Tuning a helical minibinder against a DUF736 protein

A phenylalanine on a strand, flanked by a tyrosine, exposed leucines and acidic side chains, marked the binding site on the target, a DUF736 domain-containing protein from Sphingomonadaceae. All structures and outcomes here were computed, and none was tested by experiment.

Target sequence: MIDIGTFEVVDDGFKGRIRTLCLDAEIVVHALRSHDRAISGYDVRLGPDAFGTRIGCGVSRVNGALGPCIELLLDDPSFAAPIRATLYPSLLGGGRHDLFWSKPSGRWKIE

Starting binder, 63 residues: GEEEEELEEELEELLDMLEVLLMMLSRAMRAISSGGMSPAERRRVISRARKKFRRFMAAAAAL

Co-folded model of the target and the binder:
Amino acid sequence: MIDIGTFEVVDDGFKGRIRTLCLDAEIVVHALRSHDRAISGYDVRLGPDAFGTRIGCGVSRVNGALGPCIELLLDDPSFAAPIRATLYPSLLGGGRHDLFWSKPSGRWKIE
Amino acid sequence: GEEEEELEEELEELLDMLEVLLMMLSRAMRAISSGGMSPAERRRVISRARKKFRRFMAAAAAL
């Protein structure tokens, strides 16, 4: 599990910065809303606003004891493989969120 | 066989949740150590951490 960014809640989603060896950029996670104001998903774009290049998508999840989170899938031609990372509400509160990258869970399948 | 694989997946998921909790705590501890956080803010951070930990322990006990 690797900490790759910090985000804050904004009017229509999240805004923050990803910092990895090959990606250091401001990112917008823009909420997609249905007519009843329910969030149907997220659109992930290079910042500083929601009109930049789309680099991925997101979905709301409830991760058991961790509670609500947002699972992101980032995909760009410069990536060797798509990146899966999850936004969690920070213990620091105030709408702050942490973005954590982890390996796929399938590595435990031993025959 | 199949039941063993399911238990291994459940354990892996639980360990992944624990890793996330430890990362959250590590980030919070760095923030507390850097200063500028009031005693009230520190208490709120600790309260959130205790709530997450209790929920994790309940999930672990159910496994």
């Amino acid at each position: 599990m690797i900490d790759i960014g910090t985000f804050e809640v904004v009017d229509d989603g999240f805004k923050g910065r990803i910092r990895t060896l090959c990606l250091d950029a401001e990112i917008v996670v823009h909420a997609l809303r249905s007519h009843d104001r329910a969030i149907s998903g997220y659109d992930v774009r290079l910042g500083p606003d929601a009109f930049g290049t789309r680099i991925g998508c997101g979905v709301s999840r409830v991760n058991g004891a961790l509670g609500p989170c947002i699972e992101l899938l980032l995909d760009d031609p410069s990536f060797a493989a798509p990146i899966r990372a999850t936004l969690y509400p920070s213990l620091l509160g105030g709408g702050r969120h942490d973005l954590f990258w982890s390996k796929p869970s399938g590595r435990w399948k031993i025959e | 066989g199949e039941e063993e694989e399911e238990l291994e997946e459940e354990l892996e998921e639980l360990l992944d949740m624990l890793e996330v909790l430890l990362m959250m705590l590590s980030r919070a501890m760095r923030a507390i150590s850097s200063g500028g956080m009031s005693p009230a803010e520190r208490r709120r951070v600790i309260s959130r951490a205790r709530k997450k930990f209790r929920r994790f322990m309940a999930a672990a006990a159910a496994l």

In the starting model, the binder's first helix laid Val20, Met23 and Met24 against target Phe100, while its second helix reached the target loops carrying Ala65 and Leu91. Every mutation below was made in the binder, on the parent sequence, meaning the best design up to that point.

1. E5Y with R30N left predicted binding about the same. On the first helix, Tyr5 removed a like-charge approach to target Glu111 but found no steady partner, and Asn30 gave up a marginal contact with target Asp3. Neither position seemed to contribute much, and neither mutation was kept.

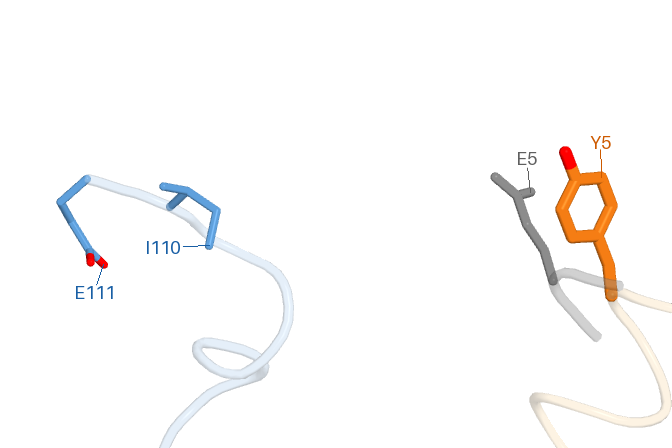
E5Y near target Ile110 and Glu111, with the old side chain in gray, the new one in orange and target residues in blue. Only one of the repeated predictions is pictured each time, with dashes for its possible hydrogen bonds; the description keeps to bonds found in a majority of the models.

2. D16P with R27K was predicted to improve binding, and this variant became the parent sequence. Lys27 preserved the arginine's salt bridges to target Asp3 and Asp98 and packed against both, while Pro16 only grazed target Met1. On the second helix, Arg55 gained a hydrogen bond to the backbone of target Gly64. Either mutation could have been responsible.

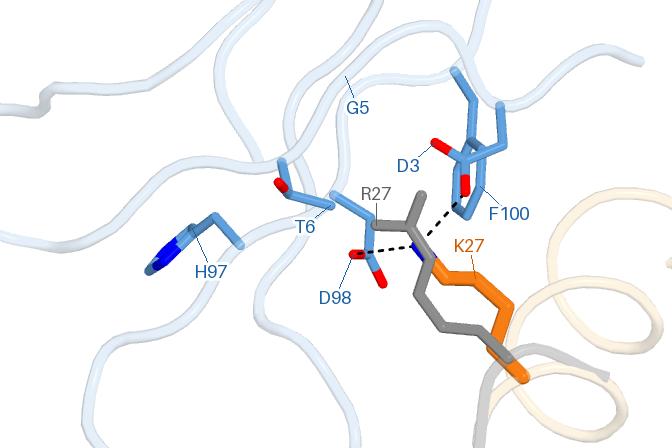
R27K beside target Asp3, Asp98 and Phe100.

3. The variant carrying E9W and R55W underperformed in silico. Position 9 had no steady contact before or after. Arg55 had lain along target Ala65, Leu66 and Gly67 while bonding to the Gly64 backbone, whereas tryptophan retained only Ala65. A flexible hydrogen-bond donor probably suited this loop better than a rigid ring.

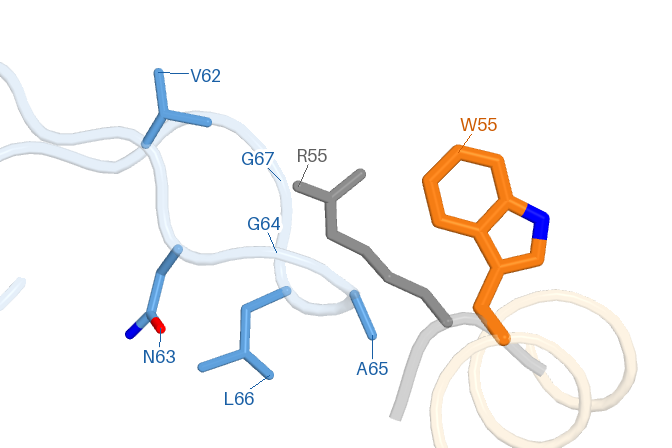
R55W against the target stretch from Val62 to Gly67.

4. Together, G36A, K52I and F56L made little difference in silico and were set aside. Ala36, in the binder's loop, made no steady contact. Ile52 still packed against target Leu66 but lost the lysine's bond to that backbone and its reach to target Leu91. Leu56 rested on target Ala65 without the earlier backbone-to-backbone hydrogen bond.

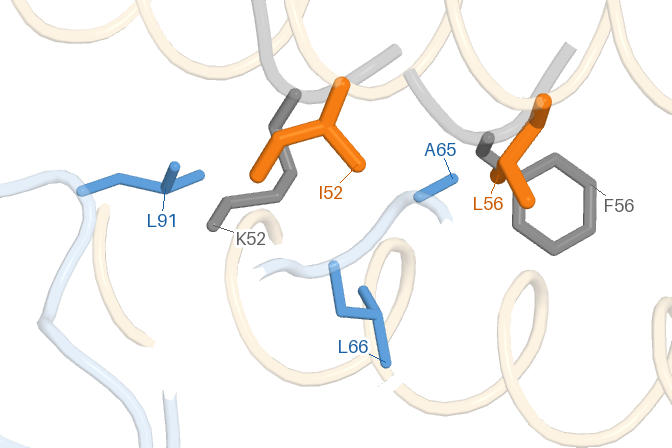
K52I and F56L with target Ala65, Leu66 and Leu91.

5. E19D with R48Y was predicted to impair binding severely. Asp19 reproduced the glutamate's contacts with target Met1. Tyr48, on the second helix, still touched target Leu91 but lost the arginine's hydrogen bond to its backbone and the packing on Gly93. That loss was the likelier cause, since arginine is well suited to reaching exposed loop carbonyls.

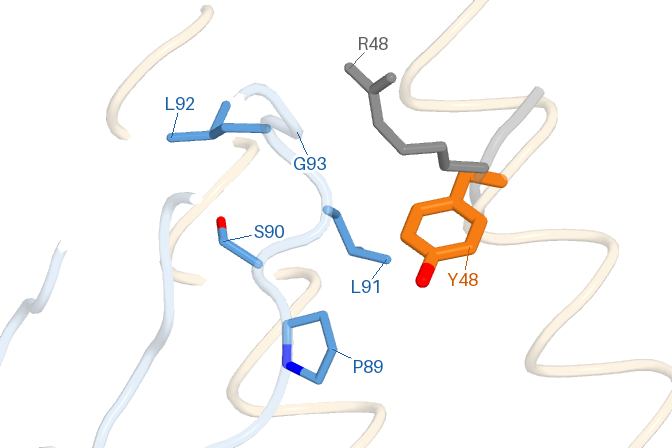
R48Y beside the target loop from Pro89 to Gly93.

6. L21A and F56T together underperformed the parent sequence in silico. Position 21 remained at the fringe of target Leu66, while Thr56 lost the backbone bond to target Ala65, and Arg55 lost its bond to Gly64. Smaller side chains may have weakened the packing between the helices that positioned these residues.

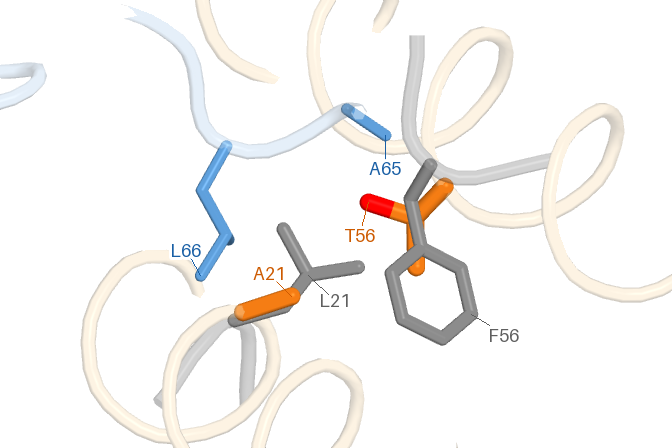
F56T and L21A near target Ala65 and Leu66.

7. Combining K27R, A31L and A59R was predicted to impair binding sharply. Arg27 kept the salt bridges to target Asp3 and Asp98 but not the lysine's packing. Leu31 met target Leu92 as alanine had, and Arg59, near the binder's C-terminus, added a bond to the backbone of target Asn63. These contacts did not explain so large a drop.

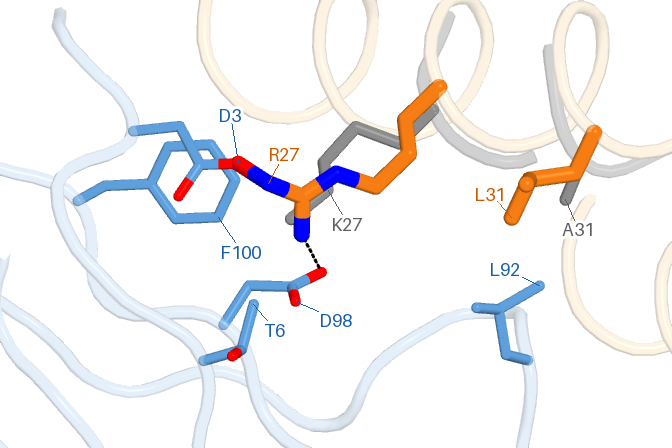
K27R and A31L with target Asp3, Leu92, Asp98 and Phe100.

8. The E12Q, A49M and K52W variant fell far behind in silico. Gln12 merely brushed target Trp108, Met49 packed on target Leu91, and Trp52 touched Leu66 and Leu91 without the lysine's backbone bond. Binder Arg55 meanwhile lost its hold on Gly64, Leu66 and Gly67, suggesting that the added bulk displaced the second helix.

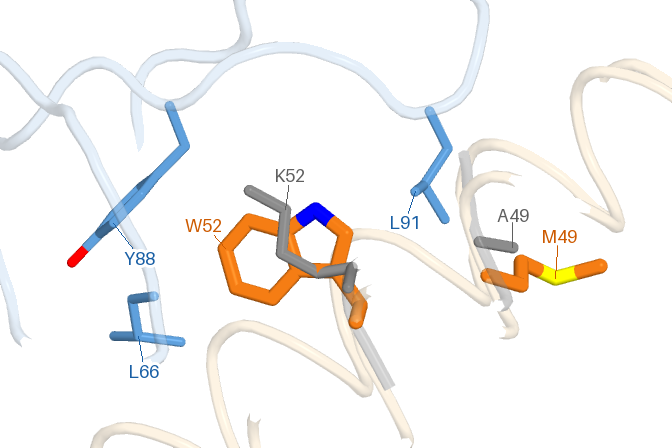
K52W and A49M with target Leu66, Tyr88 and Leu91.

9. M17N with M23I outperformed the parent sequence in silico, and both were carried forward. Asn17 turned the methionine's packing against target Asn63 into a hydrogen bond while still touching Ala65 and Leu66. Ile23 stayed on target Phe100. A neutral amide plausibly matched this polar edge of the site, although the isoleucine may have shared the credit.

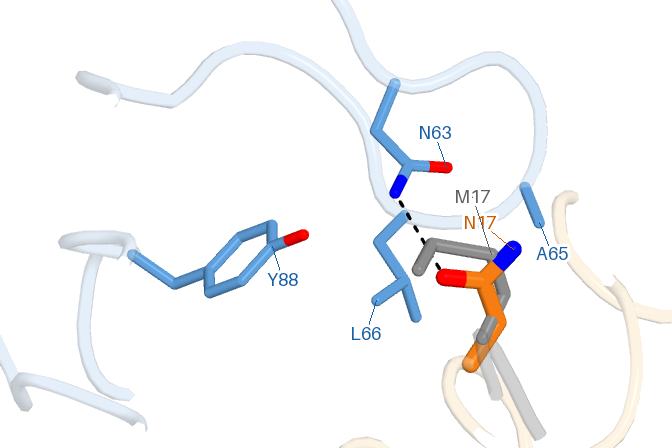
M17N among target Asn63, Ala65, Leu66 and Tyr88.

10. V20I with F56L was predicted to impair binding. Ile20 touched the same target residues as valine: Met1, Leu66, Tyr88 and Phe100. Leu56 again lacked the backbone bond to target Ala65, and binder Lys52 and Arg55 slipped off Leu66. Because F56L had been tolerated in variant 4, crowding at position 20 was a reasonable but unproven explanation.

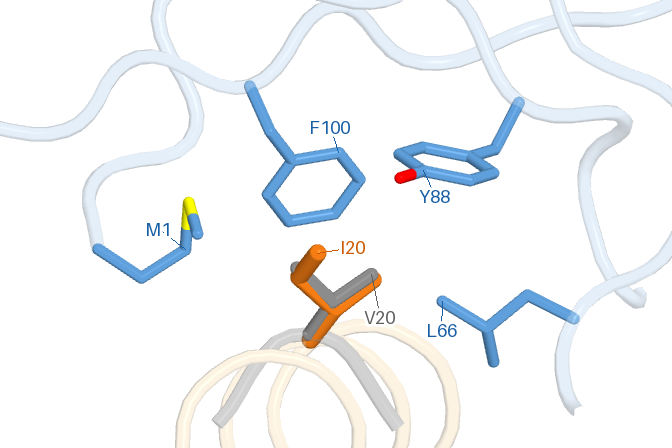
V20I among target Met1, Leu66, Tyr88 and Phe100.

11. P16F, V45T and K52I were together predicted to improve binding, giving a new parent sequence. Where proline had scarcely reached target Met1, Phe16 packed on Ile2 and Ser102, and binder Glu19 and Ile23 also settled on Ile2. Thr45 loosened the contact with target Leu92, and Ile52 kept only Leu66. Since K52I had brought no gain in variant 4, the new aromatic packing seemed the likeliest source.

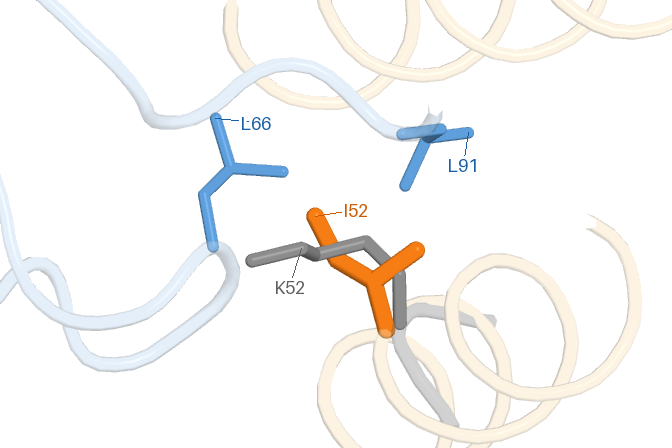
K52I with target Leu66 and Leu91.

12. N17T with L25N underperformed in silico. Thr17 still bonded to target Asn63 and touched Leu66 but no longer packed on Ala65, and binder Arg55 lost its bond to Gly64. Position 25 remained peripheral to target Leu91. Side-chain shape at 17 may have mattered alongside hydrogen bonding, or Asn25 may have unsettled the helix.

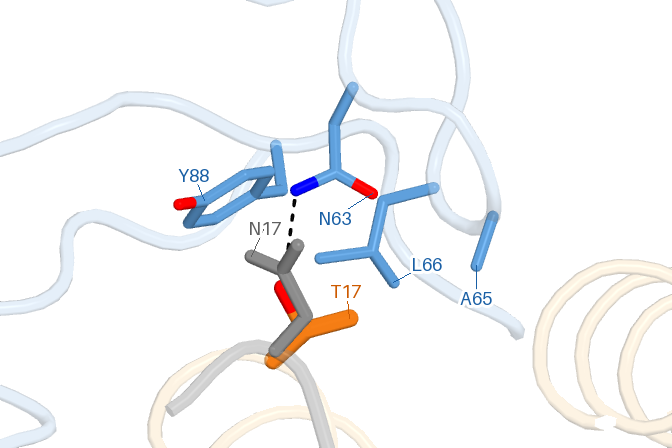
N17T with target Asn63, Ala65, Leu66 and Tyr88.

13. A steep loss of predicted binding followed I52W with F56D. Trp52 added contact with target Leu91, but Asp56 gave up both the packing and the backbone bond at target Ala65. Binder Phe16 and Glu19 also shifted from target Ile2 to Met1. A charge probably made a poor substitute for the nonpolar ring, and tryptophan at 52 again accompanied a large decline.

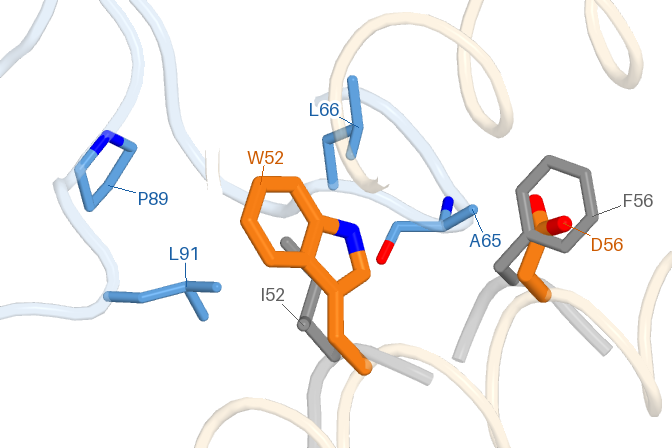
I52W and F56D with target Ala65, Leu66, Pro89 and Leu91.

14. The L21I, A49H and A59R variant underperformed by a wide margin in silico. Each new side chain added packing: Ile21 on target Leu66, His49 on Leu91 and Arg59 on Gly64. However, binder Asn17 left Leu66, and Phe16 and Glu19 left Ile2. Extra bulk may have shifted the binder at the expense of better contacts.

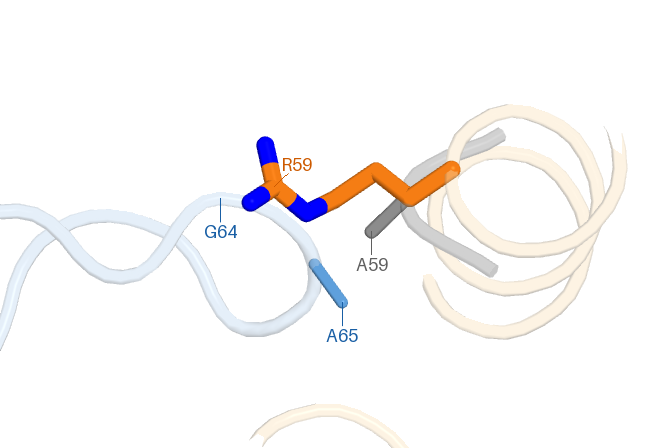
A59R beside target Gly64 and Ala65.

15. E19K with A59H performed on a par with the parent sequence in silico and was not adopted. Lys19 packed on target Ile2 just as glutamate had, suggesting that the sign of the charge mattered little there. His59 added target Gly64 to its Ala65 contact, so this position could evidently hold something larger than alanine.

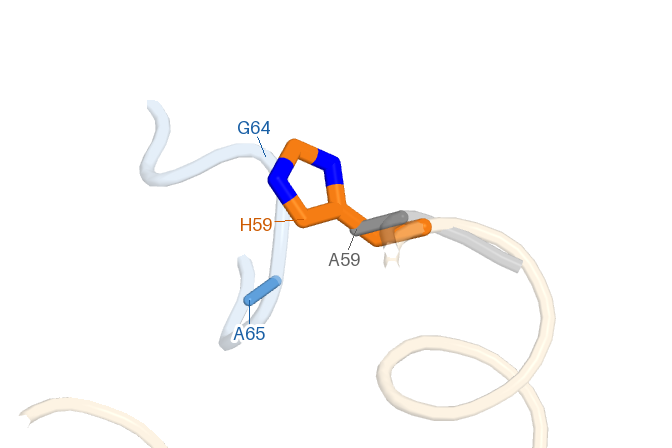
A59H beside target Gly64 and Ala65.

16. N17D with M24Q was predicted to impair binding greatly. Asp17 exchanged the bond to target Asn63 for a salt bridge with Arg61 and hydrogen bonds to Tyr88 and the Ala65 backbone. Gln24 bonded to the backbone of target Pro89 while remaining on Leu91 and Phe100, and the binder's packing on Ile2 receded. The new bonds may not have repaid the cost of stripping water from polar groups on a largely nonpolar surface.

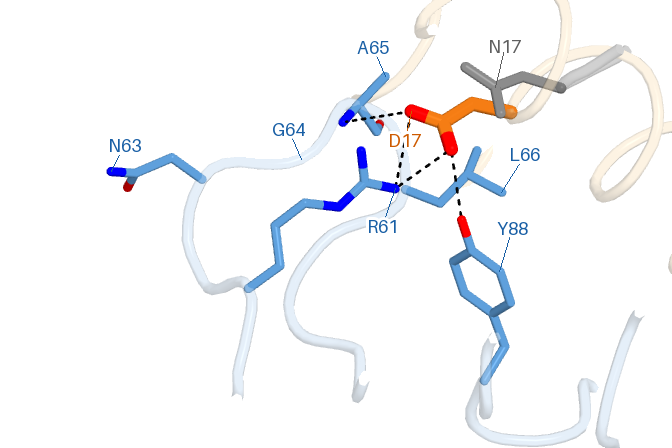
N17D with target Arg61, Asn63, Ala65 and Tyr88.

17. L21I with T45I underperformed in silico. Ile21 packed on target Leu66, and Ile45 on Leu91 and Leu92, firming up previously faint contacts. Yet binder Ile52 lost Leu66 and Arg55 lost its bond to Gly64, so the peripheral gains apparently came at the cost of the second helix's fit.

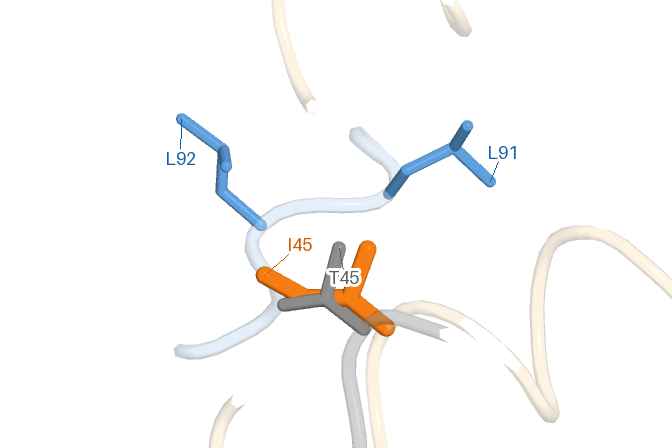
T45I beside target Leu91 and Leu92.

Variant 11 was the best design overall. It differed from the start by D16F, M17N, M23I, R27K, V45T and K52I, had a confidently predicted interface, and far outperformed the starting binder in silico.

Final sequence: GEEEEELEEELEELLFNLEVLLIMLSKAMRAISSGGMSPAERRRTISRARKIFRRFMAAAAAL

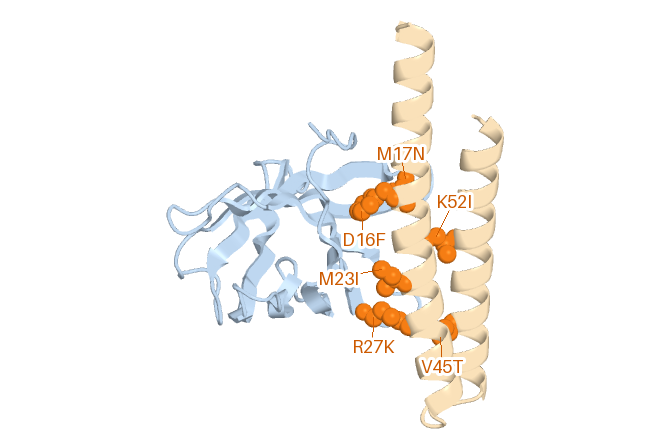
The final complex, with the target in pale blue, the binder in pale orange and side chains that differ from the start as orange spheres.

For this target, the predictions favored a nonpolar center on the first helix: binder Val20, Ile23 and Met24 on target Phe100, with aromatic Phe16 reaching target Ile2. At the edges, they favored a neutral amide at binder position 17 for target Asn63 and a positive charge, preferably lysine, at 27 for target Asp3 and Asp98. On the second helix, they favored Arg48 and Arg55 bonding to the target backbone at Leu91 and Gly64, with Ile52 on Leu66 and Phe56 on Ala65.

The predictions disfavored variants with aromatic replacements for those arginines, larger residues at 49, tryptophan at 52, small polar residues at 56, arginine at 59, or Asp17 paired with Gln24. Because mutations were always combined, these preferences remained inferences, but added contacts often brought no predicted benefit when the existing hold on the target's loops or Ile2 gave way.